Biochemist: The target is a type II toxin-antitoxin system RelE/ParE family toxin from Azospirillaceae.

Target sequence: MIRQLSFSPDALTEIENAQDWYESFSGNVGARFITAYEKLLTRIASHPQHFPILYSNIHRARIHGFPYFFLFRPTDHIIQILAFFHTSQDPARWHGPRFGSS

Starting nanobody, numbered sequentially: QVQLQESGGGLVQPGGSLRLSCAASGSFYIVIQLGWYRQDPGKGRELVALIQIAAPTEYAGSVKGRFTISRDNAKNTVYLEMSSLKPEDTAVYYCNAVKLTSREGRLDFWGQGTQVTVSS

Here is the predicted structure of the unmutated complex.
């Protein structure tokens, strides 16, 4: 069963910022980045339980070939994409209101 | 502002082939749907082919096996490869994209359309 994805506004901003950075470097790298995160999102939607739990019901999924990962919460009907972080960012950001509310 | 421009339409004989292109101006950050629709005179637009994030590609039953939708992110372009064309495929073909943005939410974009005419 494939569940629909729901994106928080914060996650969209984080994806947009990362994409802008890669496209400013190279259009080809930007295209590979889009392809990579879209492929990962398809896997998340199809097999959310294949990704390790970071804590509670929050899962972490890293993009192959890029230093970014999603944080997401699967529910019965949808998968909530809550964050899109660079691997070097402060781990304190992995907690907070967006991760504790429905 | 994102704009979509179709090209590749024209007149073709039955059994022929065409490749439609839909070039986008600007970058899409999260594109959740990319599709081709077509419209007969006096009717609504019908789905022809749809690429969806995290869902299988869909085709209208009347075009399965004959049409293929594809995407080239480096060129910011969506294609519709049409083969074994029939007079019933005659229509204006429209490109559609749906994206999500942090600032504006869900946004739909449509091209102006390209005419495909299949006649003997």
């Amino acid at each position: 069963m494939i569940r629909q994805l729901s994106f928080s506004p914060d996650a969209l901003t984080e994806i947009e910022n990362a994409q802008d950075w890669y496209e400013s470097f190279s259009g080809n790298v930007g295209a590979r980045f889009i392809t990579a995160y879209e492929k990962l999102l398809t896997r998340i939607a199809s097999h959310p339980q294949h990704f390790p739990i970071l804590y509670s019901n929050i899962h972490r999924a890293r993009i192959h070939g890029f230093p970014y990962f999603f944080l997401f919460r699967p529910t019965d009907h949808i998968i909530q994409i809550l964050a899109f972080f660079h691997t070097s960012q402060d781990p304190a950001r992995w907690h907070g209101p967006r991760f504790g509310s429905s | 502002q994102v704009q979509l421009q179709e090209s590749g339409g024209g007149l073709v004989q039955p059994g022929g082939s065409l490749r439609l292109s839909c070039a986008a101006s600007g970058s899409f950050y999260i594109v959740i749907q990319l599709g081709w629709y077509r419209q007969d005179p006096g009717k609504g637009r019908e789905l022809v082919a749809l690429i969806q994030i995290a869902a299988p590609t869909e085709y209208a039953g009347s075009v399965k096996g004959r049409f293929t939708i594809s995407r080239d992110n480096a060129k910011n372009t969506v294609y519709l490869e049409m083969s074994s064309l029939k007079p019933e495929d005659t229509a204006v073909y429209y490109c559609n994209a749906v994206k999500l943005t942090s600032r504006e939410g869900r946004l739909d974009f449509w091209g102006q359309g390209t005419q495909v005419t299949v006649s003997s």

Structural biologist: Every structure and effect here comes from computed models of the interface, not from measurement.

Biochemist: The first step changes the binder's CDR2: Gln52 to Lys and Ile53 to Leu. Gln52 makes no lasting contact, while Ile53 rests on target Leu41. Could this boost predicted affinity?

Structural biologist: Yes, binding is predicted to improve, making this the current lead. Leu53 reaches target Leu5, Phe7 and Glu38 as well as Leu41, while Lys52 stays uninvolved. Leucine's shape may fit this largely hydrophobic patch better, though the substitutions come together.

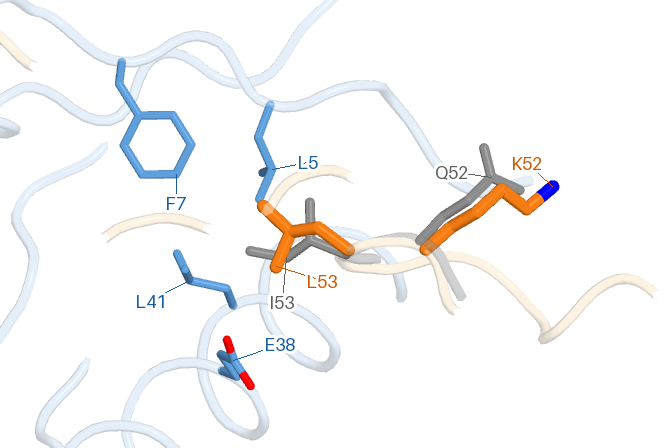
Ile53 to Leu and Gln52 to Lys near target Leu5, Phe7, Glu38 and Leu41, with old side chains gray, new ones orange and target residues blue. Dashes in these pictures mark polar contacts in a single prediction; the text goes by what most predictions agree on, which may be fewer bonds.

Biochemist: Is the binder improved by Tyr29 to Ser and Pro56 to Ile? Tyr29, in CDR1, lies against target Glu16, Gln19 and Asp20, hydrogen-bonding to Asp20 and, through backbone, Tyr37. Pro56, in CDR2, grazes target Ile2.

Structural biologist: It appears not; predicted binding worsens sharply. Ile56 settles against Ile2, but Ser29 keeps only Glu16 and the backbone bond, and binder Asn73 loses target Ala31 and Thr35. Serine is probably too short to reach Asp20.

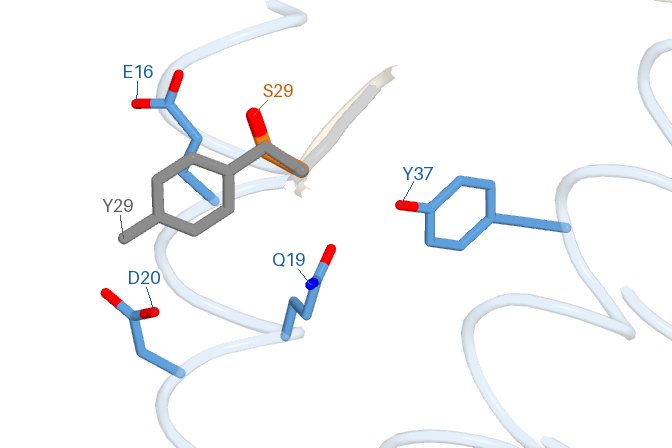
Tyr29 to Ser beside target Glu16, Gln19, Asp20 and Tyr37.

Biochemist: Is a variant with Ile32 to Ala and Leu53 to Ile predicted to bind more tightly than the current lead? Ile32, in CDR1, has no steady partner; Leu53 covers the patch around target Leu41.

Structural biologist: No, modelled binding is weaker. Ala32 also lacks a partner, Ile53 retains just Phe7 and Leu41, and binder Ile30 loses target Phe7 and Tyr37. Isoleucine may fit less well, and shrinking residue 32 may unsettle CDR1.

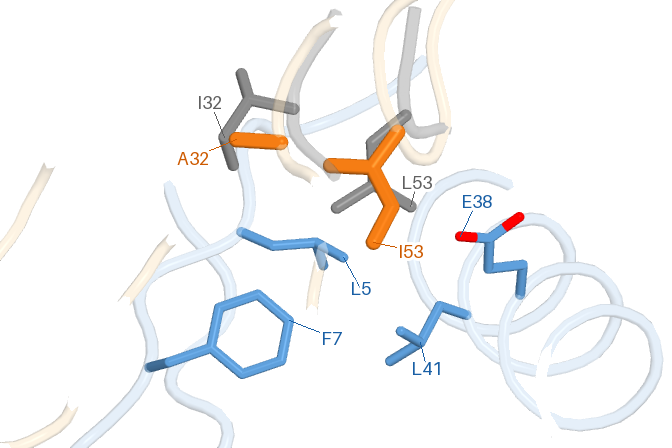
Leu53 to Ile and Ile32 to Ala, with target Leu5, Phe7, Glu38 and Leu41.

Biochemist: Is predicted binding tighter or looser after Tyr29 to Phe and Ser102 to Gln? Tyr29 bonds to target Asp20. Ser102, in CDR3, touches target Leu12 and Thr13 and hydrogen-bonds to Glu16.

Structural biologist: Much looser, by prediction. Phe29 contacts only Gln19, while Gln102 meets target Pro9 and bonds to Thr13, leaving Glu16. Both substitutions remove a hydroxyl that served an acidic partner, a plausible cause.

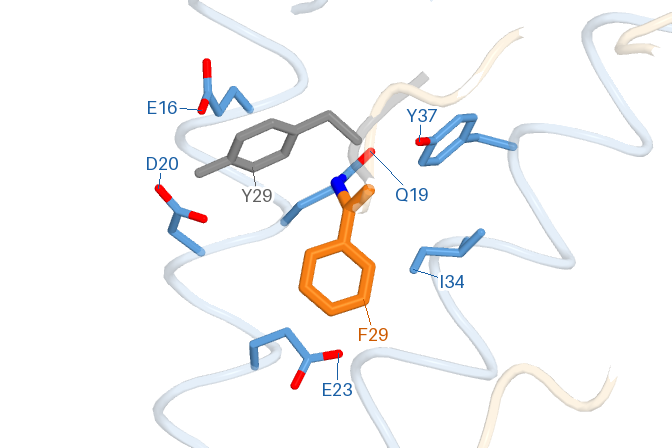
Tyr29 to Phe among target Glu16, Gln19, Asp20 and Tyr37.

Biochemist: Could Phe28 to Leu in CDR1, with Thr101 to Ser and Leu107 to Gln in CDR3, boost computed affinity? Only Thr101 reaches the target, brushing Leu12 and Glu16.

Structural biologist: Yes, a gain is predicted, and this becomes the current lead. The substituted positions add no contacts. Binder Ile30 gains target Glu16, loses Phe7 and takes over the backbone bond to Tyr37 from Tyr29. That reshuffling doesn't clearly explain the gain.

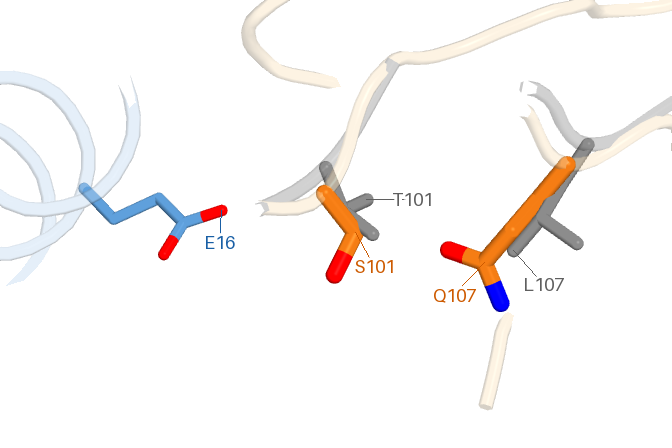
Thr101 to Ser and Leu107 to Gln, with target Glu16.

Biochemist: Is the binder improved by Ser101 to Val and Ser102 to Phe? Ser101 skims target Leu12 and Glu16; Ser102 hydrogen-bonds to Thr13 and Glu16.

Structural biologist: It appears not; computed binding falls steeply. Val101 meets target Pro9 and Leu12, while Phe102 shifts to Gln80 and makes backbone bonds with Ser6 and Phe7. The new contacts seemingly cannot replace serine's bonds to the helix.

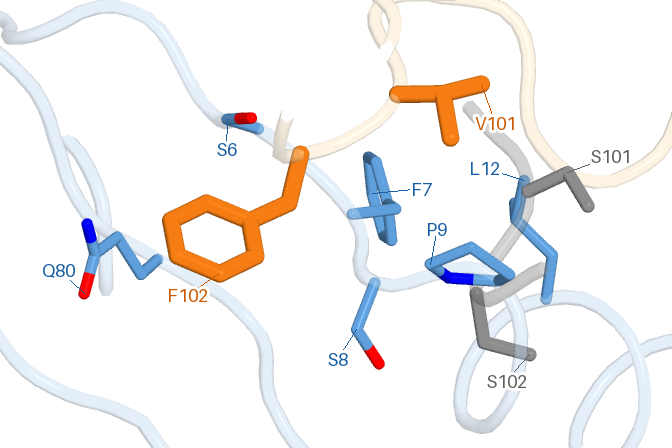
Ser102 to Phe and Ser101 to Val near target Ser6, Phe7, Pro9, Leu12 and Gln80, with the old binder laid onto the new pose.

Biochemist: Are Ile30 to Gly and Lys52 to Gln predicted to give tighter binding than the current lead? Ile30, in CDR1, nestles against target Leu12, Ile15 and Glu16, with a backbone bond to Tyr37. Lys52 has no regular partner.

Structural biologist: No, binding is predicted to be far weaker, with no reliable placement of the binder. Glycine presumably leaves a hydrophobic site empty and loosens the loop, though reversing the Lys52 substitution may contribute.

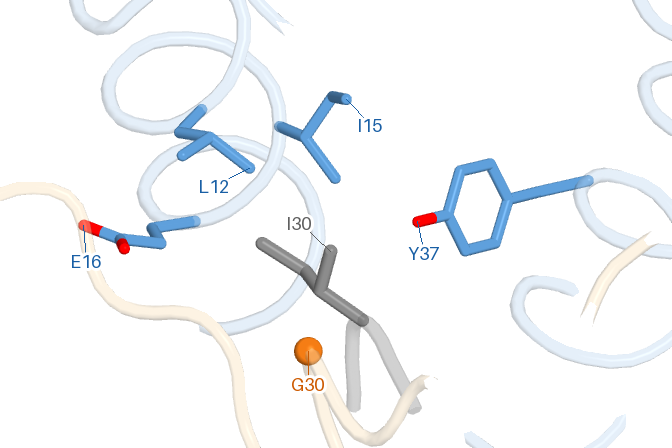
Ile30 to Gly beside target Leu12, Ile15, Glu16 and Tyr37.

Biochemist: Is modelled binding tighter or looser after Val31 to Phe and Ala54 to Pro? Val31, in CDR1, grazes target Glu38; Ala54, in CDR2, sits against target Leu5.

Structural biologist: Far looser in the prediction, and the pose is too uncertain to read. Phenylalanine might crowd the interface, or proline might distort CDR2.

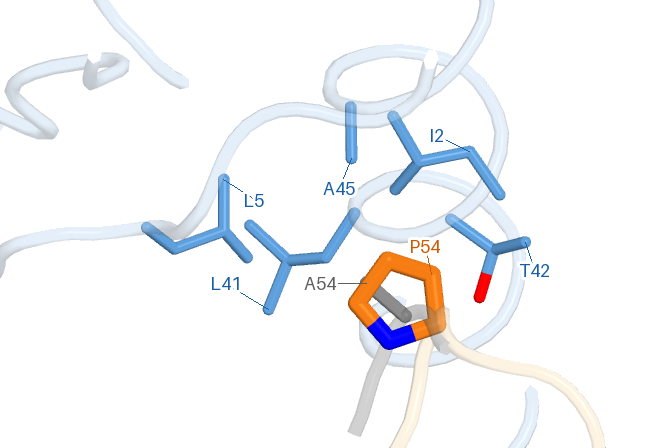
Ala54 to Pro near target Leu5, Leu41, Thr42 and Ala45, with the variant laid onto the earlier design's pose.

Biochemist: Could Tyr29 to Trp and Ile30 to Val boost predicted affinity? Tyr29 now touches target Gln19 and Ile34 and bonds to Asp20; Ile30 lies against Leu12, Ile15 and Glu16.

Structural biologist: No, predicted binding stays about level, so the current lead stands. Trp29 spans target Glu16, Gln19 and Glu23 and still bonds to Asp20, as its ring NH allows. Val30 keeps Leu12 and Ile15. Each seems to preserve the essential chemistry, although a gain could mask a loss.

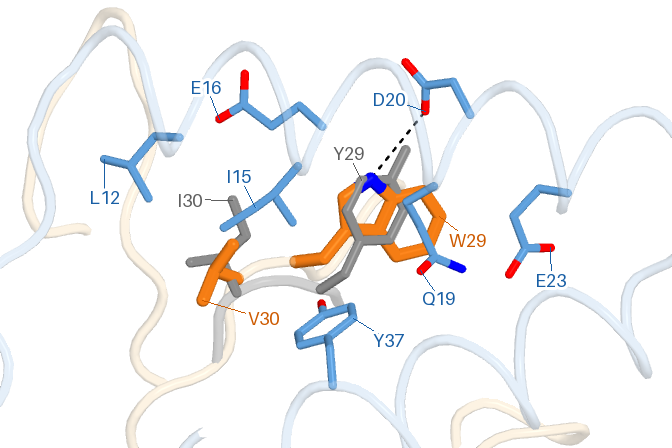
Tyr29 to Trp and Ile30 to Val, with target Leu12, Ile15, Glu16, Gln19, Asp20 and Glu23.

Biochemist: Is the binder improved by Leu28 to Phe, Ile30 to Leu and Pro56 to Arg? Leu28 has no steady contact, Ile30 sits by target Leu12 and Ile15, and Pro56 brushes Ile2.

Structural biologist: It appears not; predicted binding worsens greatly, and no convincing complex emerges. Position 30 may prefer the beta-branching of isoleucine and valine, but the other substitutions could also be responsible.

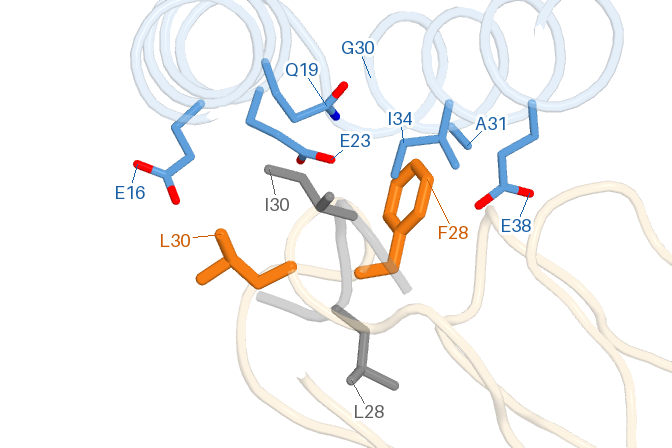
Ile30 to Leu and Leu28 to Phe near target Glu16, Gln19, Glu23 and Ile34, with the variant laid onto the earlier design's pose.

Biochemist: Is a variant with Ile30 to Thr and Leu53 to Ser expected to bind more tightly? Ile30 contacts target Leu12 and Ile15; Leu53 contacts Leu5, Phe7, Glu38 and Leu41.

Structural biologist: No, computed binding is much weaker, again without a dependable pose. Smaller, polar side chains probably suit these greasy surfaces poorly.

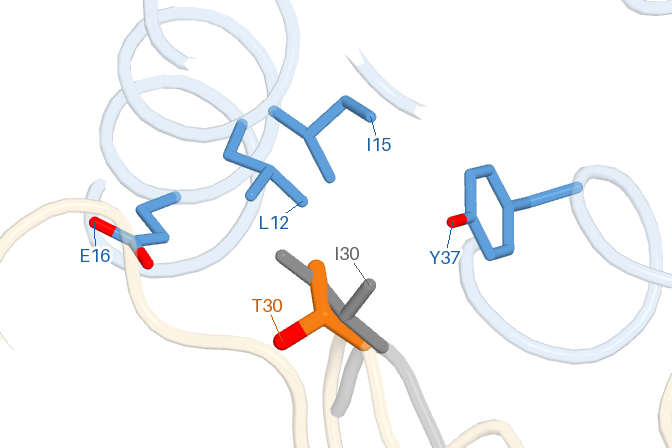
Ile30 to Thr beside target Leu12, Ile15, Glu16 and Tyr37.

Biochemist: Is computed binding tighter or looser after Gln33 to Glu in CDR1, Leu53 to Ile, and Arg103 to Asn in CDR3? Only Leu53 steadily engages the target, around Leu41.

Structural biologist: Looser, as modelled. Ile53 merely skims Leu5, Phe7 and Leu41, and binder Ile30 loses target Glu16 and Tyr37. Glu33 and Asn103 find no partners. Isoleucine again looks the poorer fit, though added negative charge near an acidic surface could matter.

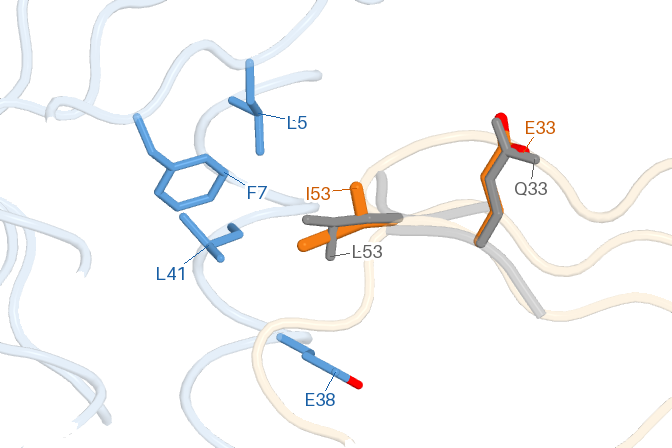
Leu53 to Ile and Gln33 to Glu, with target Leu5, Phe7, Glu38 and Leu41.

Biochemist: Could Lys99 to Gln and Asp108 to Ser boost modelled affinity? Both lie in CDR3, without lasting target contacts.

Structural biologist: Yes, predicted binding improves, giving a new current lead. Neither new residue engages the target, but CDR1 shifts: Ser27 bonds to target Glu23, Leu28 makes a backbone bond with Gln19, and Tyr29 trades Gln19 for closer contact with Asp20. Ile30 loses Glu16 and its backbone bond to Tyr37. Any benefit is presumably indirect.

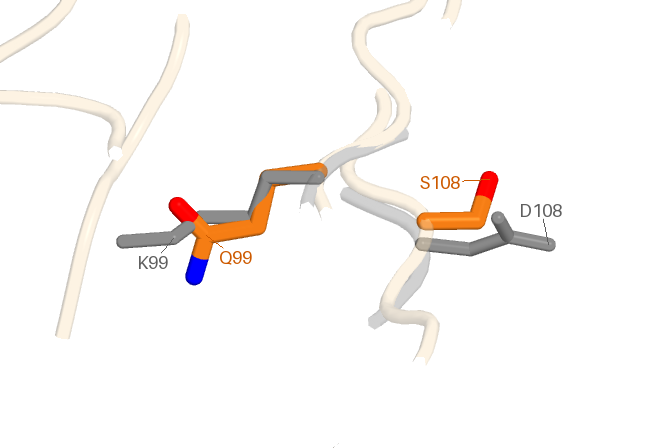
Lys99 to Gln and Asp108 to Ser, with no target residue close enough to draw.

Biochemist: Is the binder improved by Ser27 to Gly, Ile30 to Thr and Leu53 to Tyr? Ser27 bonds to target Glu23, Ile30 now touches Phe7, Ile15 and Tyr37, and Leu53 covers its usual patch.

Structural biologist: It appears not; predicted binding drops heavily. Gly27 loses its bond, Thr30 touches Phe7 and Leu12, and Tyr53 keeps only Leu5. Tyrosine may be too bulky and threonine too polar, but their effects can't be separated.

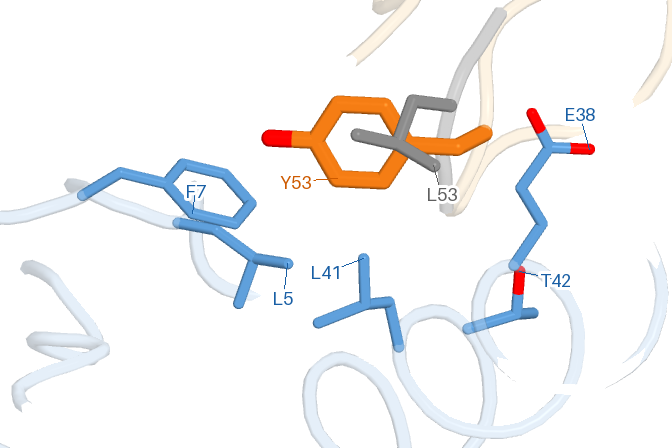
Leu53 to Tyr beside target Leu5, Phe7, Glu38, Leu41 and Thr42.

Biochemist: Are Ile32 to Gly and Leu53 to Ile predicted to give tighter binding than the current lead? Ile32 has no steady partner; Leu53 touches target Leu5, Phe7, Glu38 and Leu41.

Structural biologist: No, modelled binding is far weaker. Ile53 holds only Leu41, and Gly32 has no partner either. The loss exceeds that with Ala32 in an earlier background, hinting that residue 32 supports the loop.

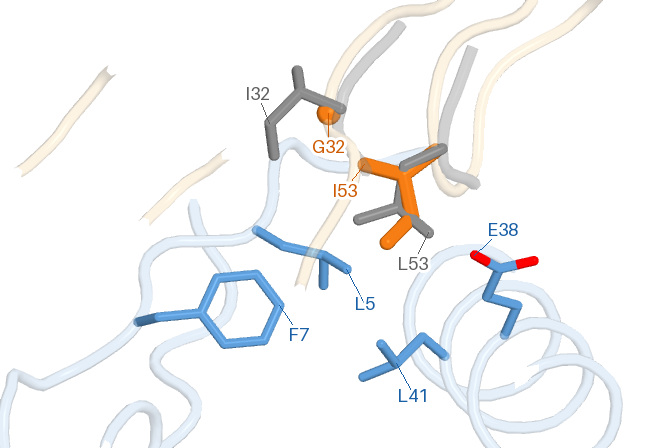
Leu53 to Ile and Ile32 to Gly, with target Leu5, Phe7, Glu38 and Leu41.

Biochemist: Is expected binding tighter or looser after Ala54 to Thr, Leu100 to Phe and Ser102 to Gln? Ala54 now touches target Thr42; Leu100, in CDR3, rests on Phe7 and Leu12; Ser102 bonds to Thr13 and Glu16.

Structural biologist: Much looser, by prediction. Thr54 meets target Leu5 and Ala45, while binder Leu53 loses Leu5 and Phe7. Phe100 keeps only Phe7, and Gln102 retains just the backbone bond to Glu16 among its hydrogen bonds. The larger side chains probably disturb a close fit.

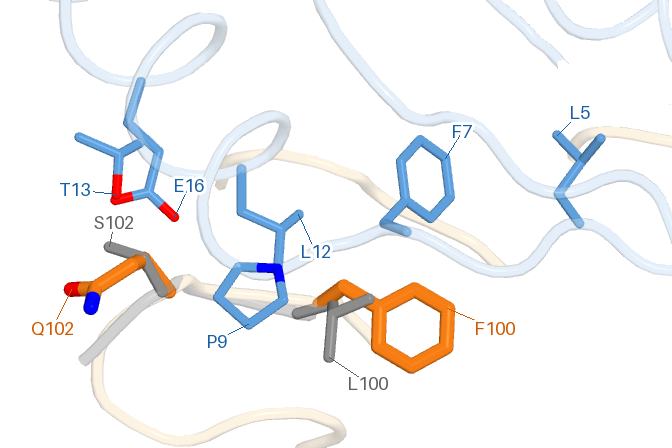
Ser102 to Gln and Leu100 to Phe near target Phe7, Leu12, Thr13 and Glu16.

Biochemist: Which design comes out best overall?

Structural biologist: The current lead, carrying Phe28 to Leu, Gln52 to Lys, Ile53 to Leu, Lys99 to Gln, Thr101 to Ser, Leu107 to Gln and Asp108 to Ser. It is predicted to bind far better than the start, with a confidently modelled interface.

Its sequence: QVQLQESGGGLVQPGGSLRLSCAASGSLYIVIQLGWYRQDPGKGRELVALIKLAAPTEYAGSVKGRFTISRDNAKNTVYLEMSSLKPEDTAVYYCNAVQLSSREGRQSFWGQGTQVTVSS

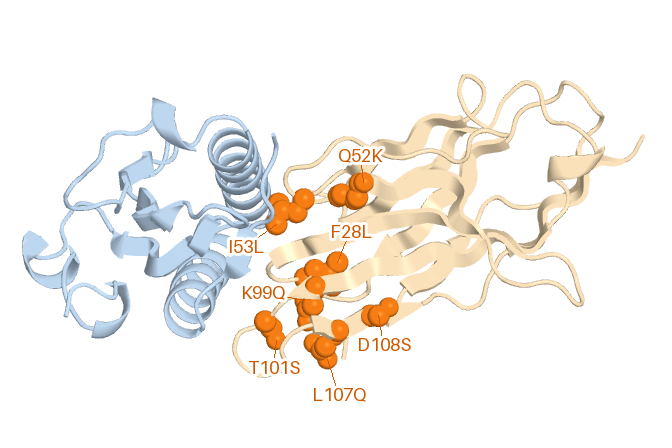
The whole final complex, target pale blue and binder pale orange, with side chains that differ from the start as orange spheres.

Biochemist: What does this target want from a binder?

Structural biologist: The predictions favor medium-sized aliphatic side chains on its hydrophobic surface: binder Leu53 against target Leu5, Phe7 and Leu41; Ile30, or perhaps valine, against Phe7, Ile15 and Tyr37; and Leu100 against Phe7 and Leu12.

Along the target's acidic helix they favor hydrogen-bond donors: Ser102 for Thr13 and Glu16, tyrosine or possibly tryptophan at 29 for Asp20, and Ser27 for Glu23. The binder's framework adds a salt bridge from Arg71 to Glu38 and a hydrogen bond from Asn73 to Thr35, neither probed by substitution.

They disfavor glycine, threonine or leucine at 30, isoleucine, serine or tyrosine at 53, losing the donor at 29, shrinking 32, and enlarging 54 or 102. All these substitutions come in combination, so each individual preference remains an inference.